User: The target is an integrase from Bacillales, possibly just one domain of it. Its site combines helices with neighboring strands and loops.

Target sequence: MTKQHNEKELYDIINSVVQAVGMRMTIKQDHSGINMSYNFIGHYVGFDAERLIEAKNELPHPPSIEVYVKTMTLHELGHAVDREALQSSLPRTIEIFTMKKQHSLQEIYLHEHLLSMLLEEHHMNIQFEQTAWENAWALNHKHHLVSDEDFDYIKHYSLATYKKLYDQDLQAYHHLLNQLVPQLA

Starting minibinder: MSESDSGLSEEDRKIIKLLMRLLKVYFGPDDEELKELFERVESSPEVREKLYEIADRILRERFGFRY

Co-folded model of the target and the binder:
């Protein structure tokens, strides 16, 4: 009863945003462990109902499920606005994936050219997240689906994770360069 | 005159080839399920949807939670 009711309720919230924005979009429920996603290849929004509820409750001051799901849906539609750029990034993304398959993380940190590829990947991810949130803001500005305060709160915590990962790899890159420079006679 | 073509654009075909390369790297070139998928990918929308789902999950697993 409650599980199926929650799934339909979350779907209806997502669909309400898609309809309000007027974007052609398929919505798929899954059990991926990812709260919400945009698949730029297949052009659909995916959601894991249990993970969505969990992700909302992980915020220090959780918003309502309606506010959280509306904001995250706007974010995924923000990615959809960038679909051509996401598709254009795919060849380089696969090159970096292949490099990461061929090398351990320890090897990557020891070689400047491999670490620079890892940093490039993080930079691309941060840029796509930033433009997605910019597009989501524009959609929300036009359609007034979520208050600016709630929108900014949810965006802040979403972006913080990407920035942490990039900063960690950037610190490793600078440490590597400092080891190489002091070795010069 | 028939409107029976798949509607696959040149860009769609390029993307599908890239995804097939990704799956070969991930699963290995001799995976039997992969061979079956590749045989039908251009003719079957349902097979393409499965390809897009699998590729998306692989990319997210290896690159974190990008979207």
């Amino acid at each position: 009863m409650t599980k199926q009711h929650n799934e339909k309720e979350l779907y209806d919230i997502i669909n309400s945003v898609v309809q309000a924005v007027g974007m052609r979009m398929t919505i798929k429920q899954d059990h991926s462990g990812i709260n919400m996603s945009y698949n730029f290849i297949g052009h659909y929004v995916g959601f894991d109902a249990e993970r969505l509820i969990e992700a909302k409750n992980e915020l220090p001051h959780p918003p309502s499920i309606e506010v959280y799901v509306k904001t995250m849906t706007l974010h995924e539609l923000g990615h959809a606005v960038d679909r051509e750029a996401l598709q254009s990034s795919l060849p380089r993304t696969i090159e970096i994936f292949t490099m990461k398959k061929q090398h351990s993380l320890q090897e990557i940190y020891l070689h400047e050219h491999l670490l620079s590829m890892l940093l490039e990947e993080h930079h691309m991810n941060i840029q796509f997240e930033q433009t997605a949130w910019e597009n989501a803001w524009a959609l929300n500005h036009k359609h007034h689906l979520v208050s600016d305060e709630d929108f900014d709160y949810i965006k802040h915590y979403s972006l913080a994770t990407y920035k942490k990962l990039y900063d960690q790899d950037l610190q490793a890159y600078h440490h590597l360069l400092n080891q190489l420079v002091p070795q010069l006679a | 005159m028939s409107e029976s073509d798949s509607g696959l654009s040149e860009e769609d075909r390029k993307i599908i080839k890239l995804l097939m390369r990704l799956l070969k790297v991930y699963f290995g070139p001799d995976d039997e399920e992969l061979k079956e998928l590749f045989e039908r990918v251009e003719s079957s929308p349902e097979v393409r949807e499965k390809l897009y789902e699998i590729a998306d999950r692989i990319l997210r697993e290896r690159f974190g939670f990008r979207y």

Reply: Every structure and binding outcome here is computed from modeled complexes, not measured.

User: Would mutating the binder's Leu18 to Trp and Arg60 to Leu disrupt binding?

Reply: No, predicted binding improves. The larger Trp18 keeps the target's Leu90 and Pro91 and reaches Ile94. Leu60 stays against target Ile34, trading a hydrogen bond to Tyr38's backbone for contact with Ser37. Extra nonpolar burial may help, but the pose shifts and neither mutation is isolated. Both enter the parent sequence, the basis for the next trial.

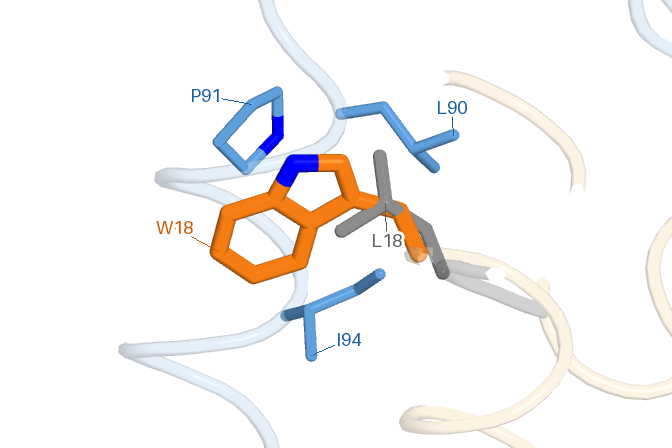
Leu18 to Trp (old side chain gray, new orange) beside target Leu90, Pro91 and Ile94 (blue). The close-ups each come from a single predicted structure, whose polar contacts are dashed; the text counts only contacts that most of the models share.

User: Tell me whether Leu60 to Arg with Phe63 to Met binds better or worse than the parent sequence.

Reply: Neither; predicted binding is about equal. Arg60 regains its bond to target Tyr38, and flexible Met63 meets target Thr93 and Glu121, whereas Phe63 only grazed the surface. The binder shifts, losing other contacts, and neither mutation is kept.

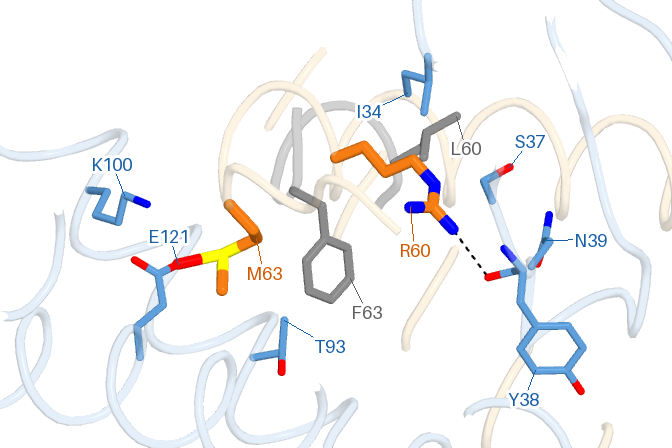
Leu60 to Arg and Phe63 to Met, with target Tyr38, Thr93 and Glu121.

User: True or false: Phe63 to Met with Arg66 to Asn would cost some binding.

Reply: False; modeled binding is retained. Arg66 had no steady partner, while Asn66 hydrogen-bonds to the target's Glu76, Tyr162 and Met36 backbone. Those bonds may only repay the cost of shedding water. The parent sequence stands.

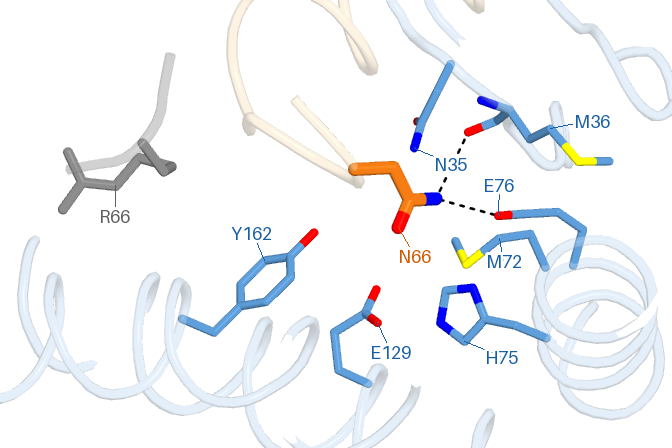
Arg66 to Asn, overlaid near target Met36, Glu76 and Tyr162.

User: Tell me plainly whether Glu11 to Asn, Leu60 to Arg and Phe63 to Met help or harm.

Reply: Neither, by prediction. Previously unengaged, position 11 hydrogen-bonds to target Gln87, and Arg60 bonds to target Tyr38, while Met63 hardly makes contact. Binder Asp56 loses its bond to target Ile41, perhaps offsetting the gains. None is kept.

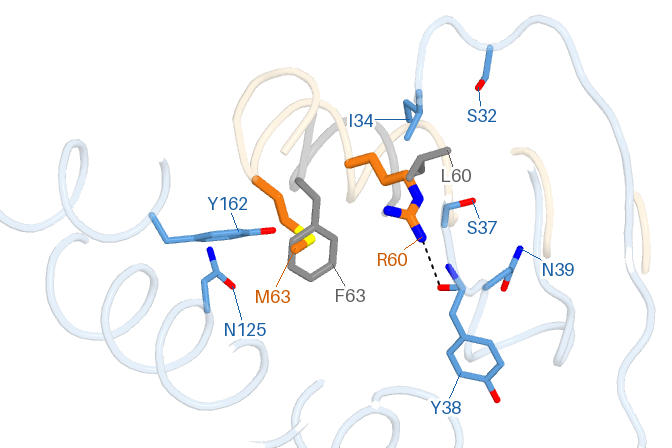
Leu60 to Arg and Phe63 to Met, with target Ile34, Tyr38 and Asn125.

User: Is Tyr26 to Gln, Arg62 to His and Tyr67 to Phe a gain or a loss, in your view?

Reply: A predicted gain. Gln26 stays against target Phe97, and its amide bonds to Lys101. Position 62 exchanges a salt bridge with target Glu121 for contact with Phe97. Tyr67 had no stable contact; Phe67, lacking the hydroxyl, settles against target Asn35, Met72 and Ser158. The credit cannot be divided, and all three join the parent sequence.

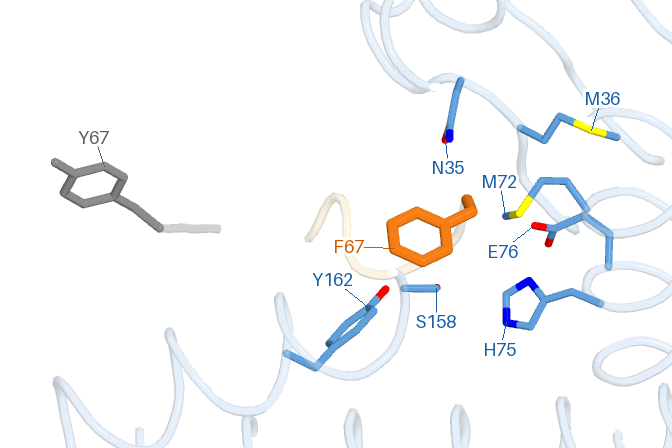
Tyr67 to Phe, overlaid near target Asn35, Met72 and Ser158.

User: Would Trp18 to Leu with Phe63 to Met disrupt binding?

Reply: No, modeled binding looks undisturbed. Leu18 covers target Pro91 and Ile94 as tryptophan did. Met63 keeps phenylalanine's partners and adds target Ile96 and Lys100, without evident benefit. Neither is adopted.

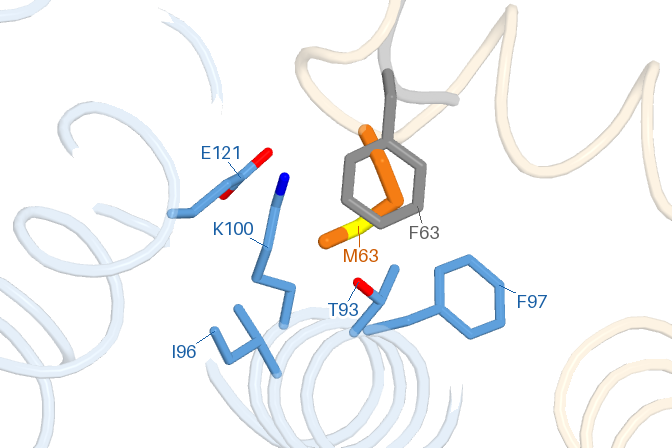
Phe63 to Met among target Thr93, Ile96, Phe97 and Lys100.

User: Does His62 to Phe with Phe67 to Ile leave binding better or worse?

Reply: Neither; the predictions are about level. Phe62 keeps target Phe97 and adds Lys100, while Ile67 loses the ring's contacts. The effects may cancel, and the parent sequence stays.

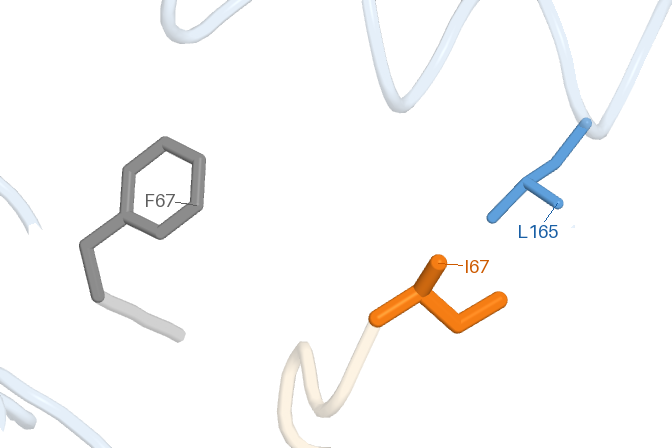
Phe67 to Ile, overlaid near target Leu165.

User: True or false: Glu11 to Asn, Asp12 to Glu and Trp18 to Leu would cost binding.

Reply: False; binding is expected to hold. Asn11 only brushes target Gln87, position 12 remains unengaged, and Leu18 again matches tryptophan's contacts, suggesting a smaller hydrophobe suffices here. Nothing carries forward.

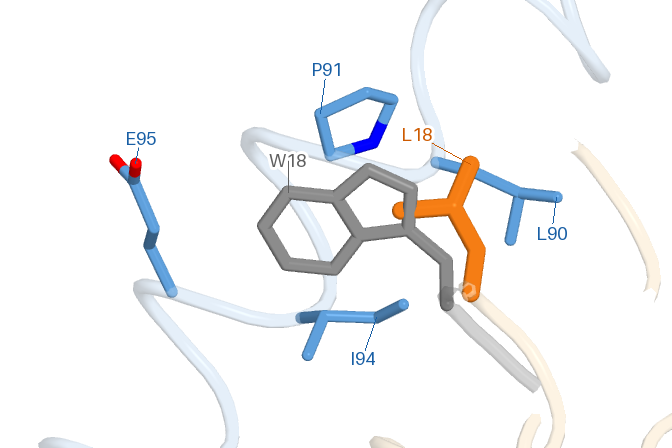
Trp18 to Leu beside target Pro91 and Ile94.

User: Do Trp18 to Leu, Leu60 to Arg and Phe65 to Trp help or harm?

Reply: They harm predicted binding. Positions 18 and 60 keep their partners. Bulkier Trp65 reaches target Glu129 but loses its backbone hydrogen bond to Tyr162, and binder Asp56 lets go of target Ile41. Each of those bonds has disappeared harmlessly before, so the combination may be responsible. All three are dropped.

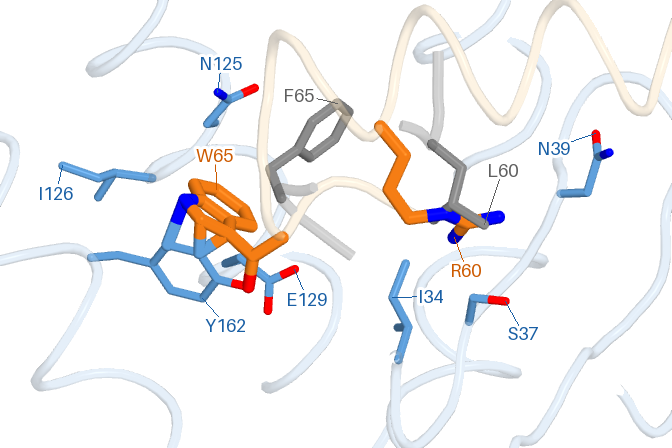
Phe65 to Trp and Leu60 to Arg, with target Ile34, Glu129 and Tyr162.

User: Would you call Leu22 to Pro, Tyr52 to Phe and Leu60 to Lys a gain or a loss?

Reply: A large predicted loss. Leu22 lay against target Ile94 and Phe97, Tyr52 against Ile41, and Leu60 against Ile34; now the binder cannot be reliably placed. Proline lacks a backbone amide hydrogen and plausibly breaks the first helix, though this trial does not isolate it. The parent sequence stands.

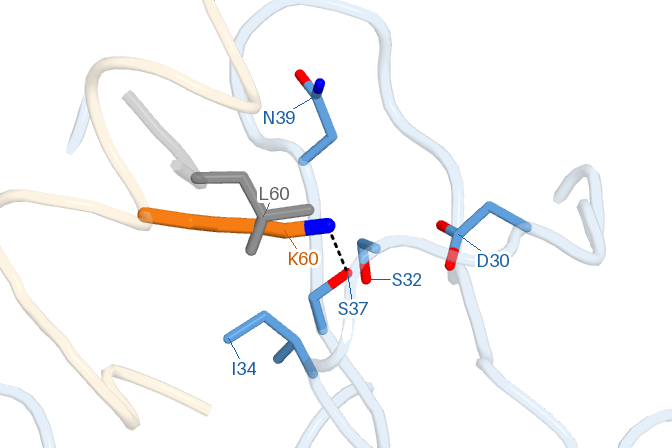
Leu60 to Lys near target Ile34 and Ser37.

User: Would Phe63 to Met with Arg66 to Asn disrupt the current parent sequence's binding?

Reply: No, predicted binding holds. Met63 leaves target Thr93, Phe97 and Glu121, and Asn66 loses the backbone bond to target Tyr162. The contacts do not explain this tolerance. Neither is kept.

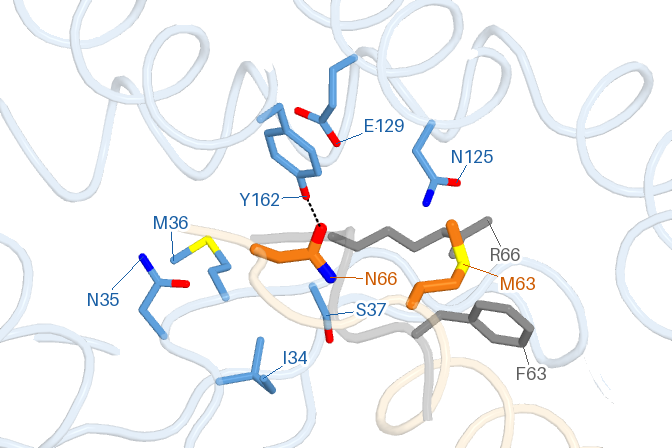
Arg66 to Asn and Phe63 to Met, with target Ser37, Asn125 and Tyr162.

User: Is binding better or worse with Gln26 to Tyr, Phe63 to Tyr and Phe67 to Tyr?

Reply: About equal, as modeled. Tyr26 loses the bond to target Lys101 and Tyr67 sits loosely, but Tyr63 keeps the ring's contacts and hydrogen-bonds to target Glu121, possibly compensating. The parent sequence is unchanged.

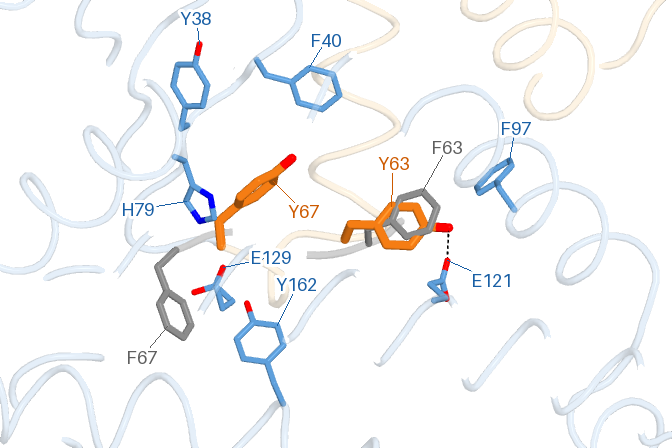
Phe67 to Tyr and Phe63 to Tyr, with target Phe97, Glu121 and Tyr162.

User: True or false: Asp30 to Pro with Phe63 to Met would weaken binding.

Reply: False; computed binding is retained. This proline falls in a loop without steady target contact, where it is probably easier to accommodate. Met63 loses target Phe97 but keeps Thr93 and Glu121. Neither is adopted.

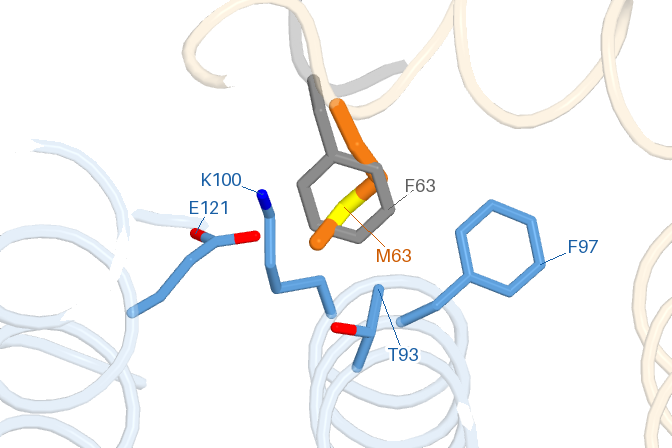
Phe63 to Met beside target Thr93, Phe97 and Glu121.

User: Plainly, do Leu19 to Phe, Phe63 to Leu and Gly64 to Asn help or harm?

Reply: They harm predicted binding greatly. Phe19 retains target Ile41 and Leu90, Leu63 keeps only target Phe97, and position 64 stays peripheral. Binder Asp56 also loses target Ile41. Crowding at 19, shorter reach at 63 or lost glycine flexibility could each contribute. All are discarded.

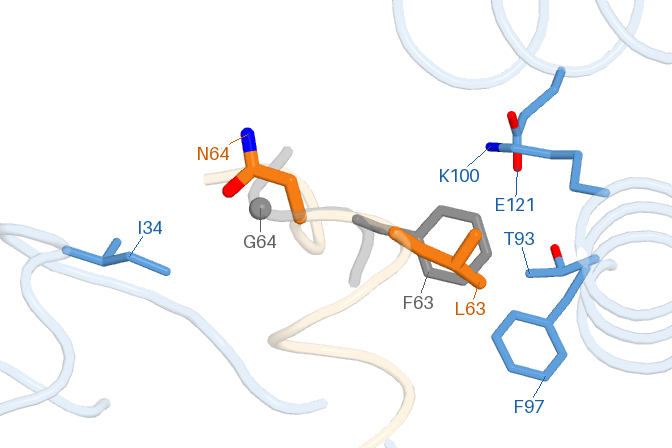
Phe63 to Leu and Gly64 to Asn, with target Ile34, Thr93 and Phe97.

User: Is His62 to Asn with Arg66 to Asn a gain or a loss?

Reply: A wash, by prediction. Asn62 still meets target Phe97, so a ring seems unnecessary there. Binder positions 65 and 66 lose their backbone bonds to target Tyr162 at no apparent cost. Neither mutation is kept.

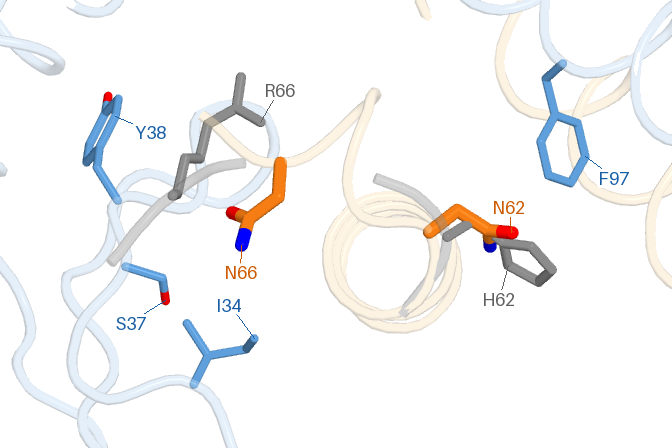
Arg66 to Asn and His62 to Asn, overlaid near target Ser37 and Phe97.

User: Which design is best overall?

Reply: The one carrying Leu18 to Trp, Tyr26 to Gln, Arg60 to Leu, Arg62 to His and Tyr67 to Phe. It is predicted to bind far better than the start, with a confidently modeled interface.

Final sequence: MSESDSGLSEEDRKIIKWLMRLLKVQFGPDDEELKELFERVESSPEVREKLYEIADRILLEHFGFRF

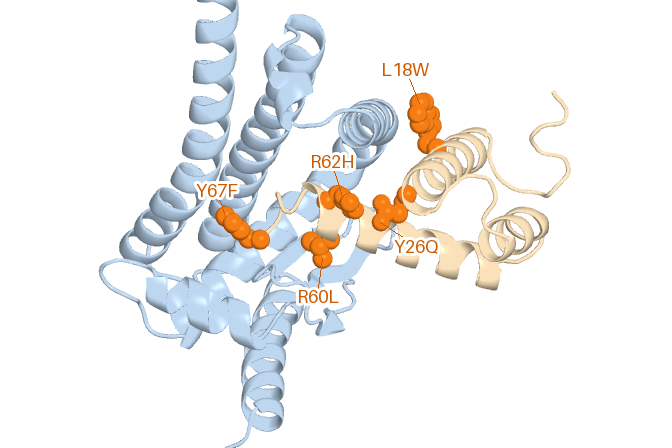
The final complex, with the target pale blue, the binder pale orange and mutated side chains as orange spheres.

User: What does this target want from a binder?

Reply: The predictions favor nonpolar side chains at binder positions 18, 19, 22 and 25, along the target helix bearing Leu90, Ile94 and Phe97. Binder Ile58, His62 and Phe63 also gather around Phe97, while Gln26 bonds to target Lys101. Binder Tyr52, Leu59 and Leu60 cover the target's loop residues Ile34, Phe40 and Ile41, with binder Asp56 hydrogen-bonding to the nearby backbone. In the tail, Phe65 and Phe67 lay rings against target Tyr162 and Met72.

Positions 18, 62 and 66 tolerate alternatives, and 63 accepts Met or Tyr. The predictions disfavor the combinations containing proline at helical position 22, tryptophan at 65, or Phe19 with Leu63 and Asn64, though no single culprit is established. Extra contacts alone do not guarantee better predicted binding.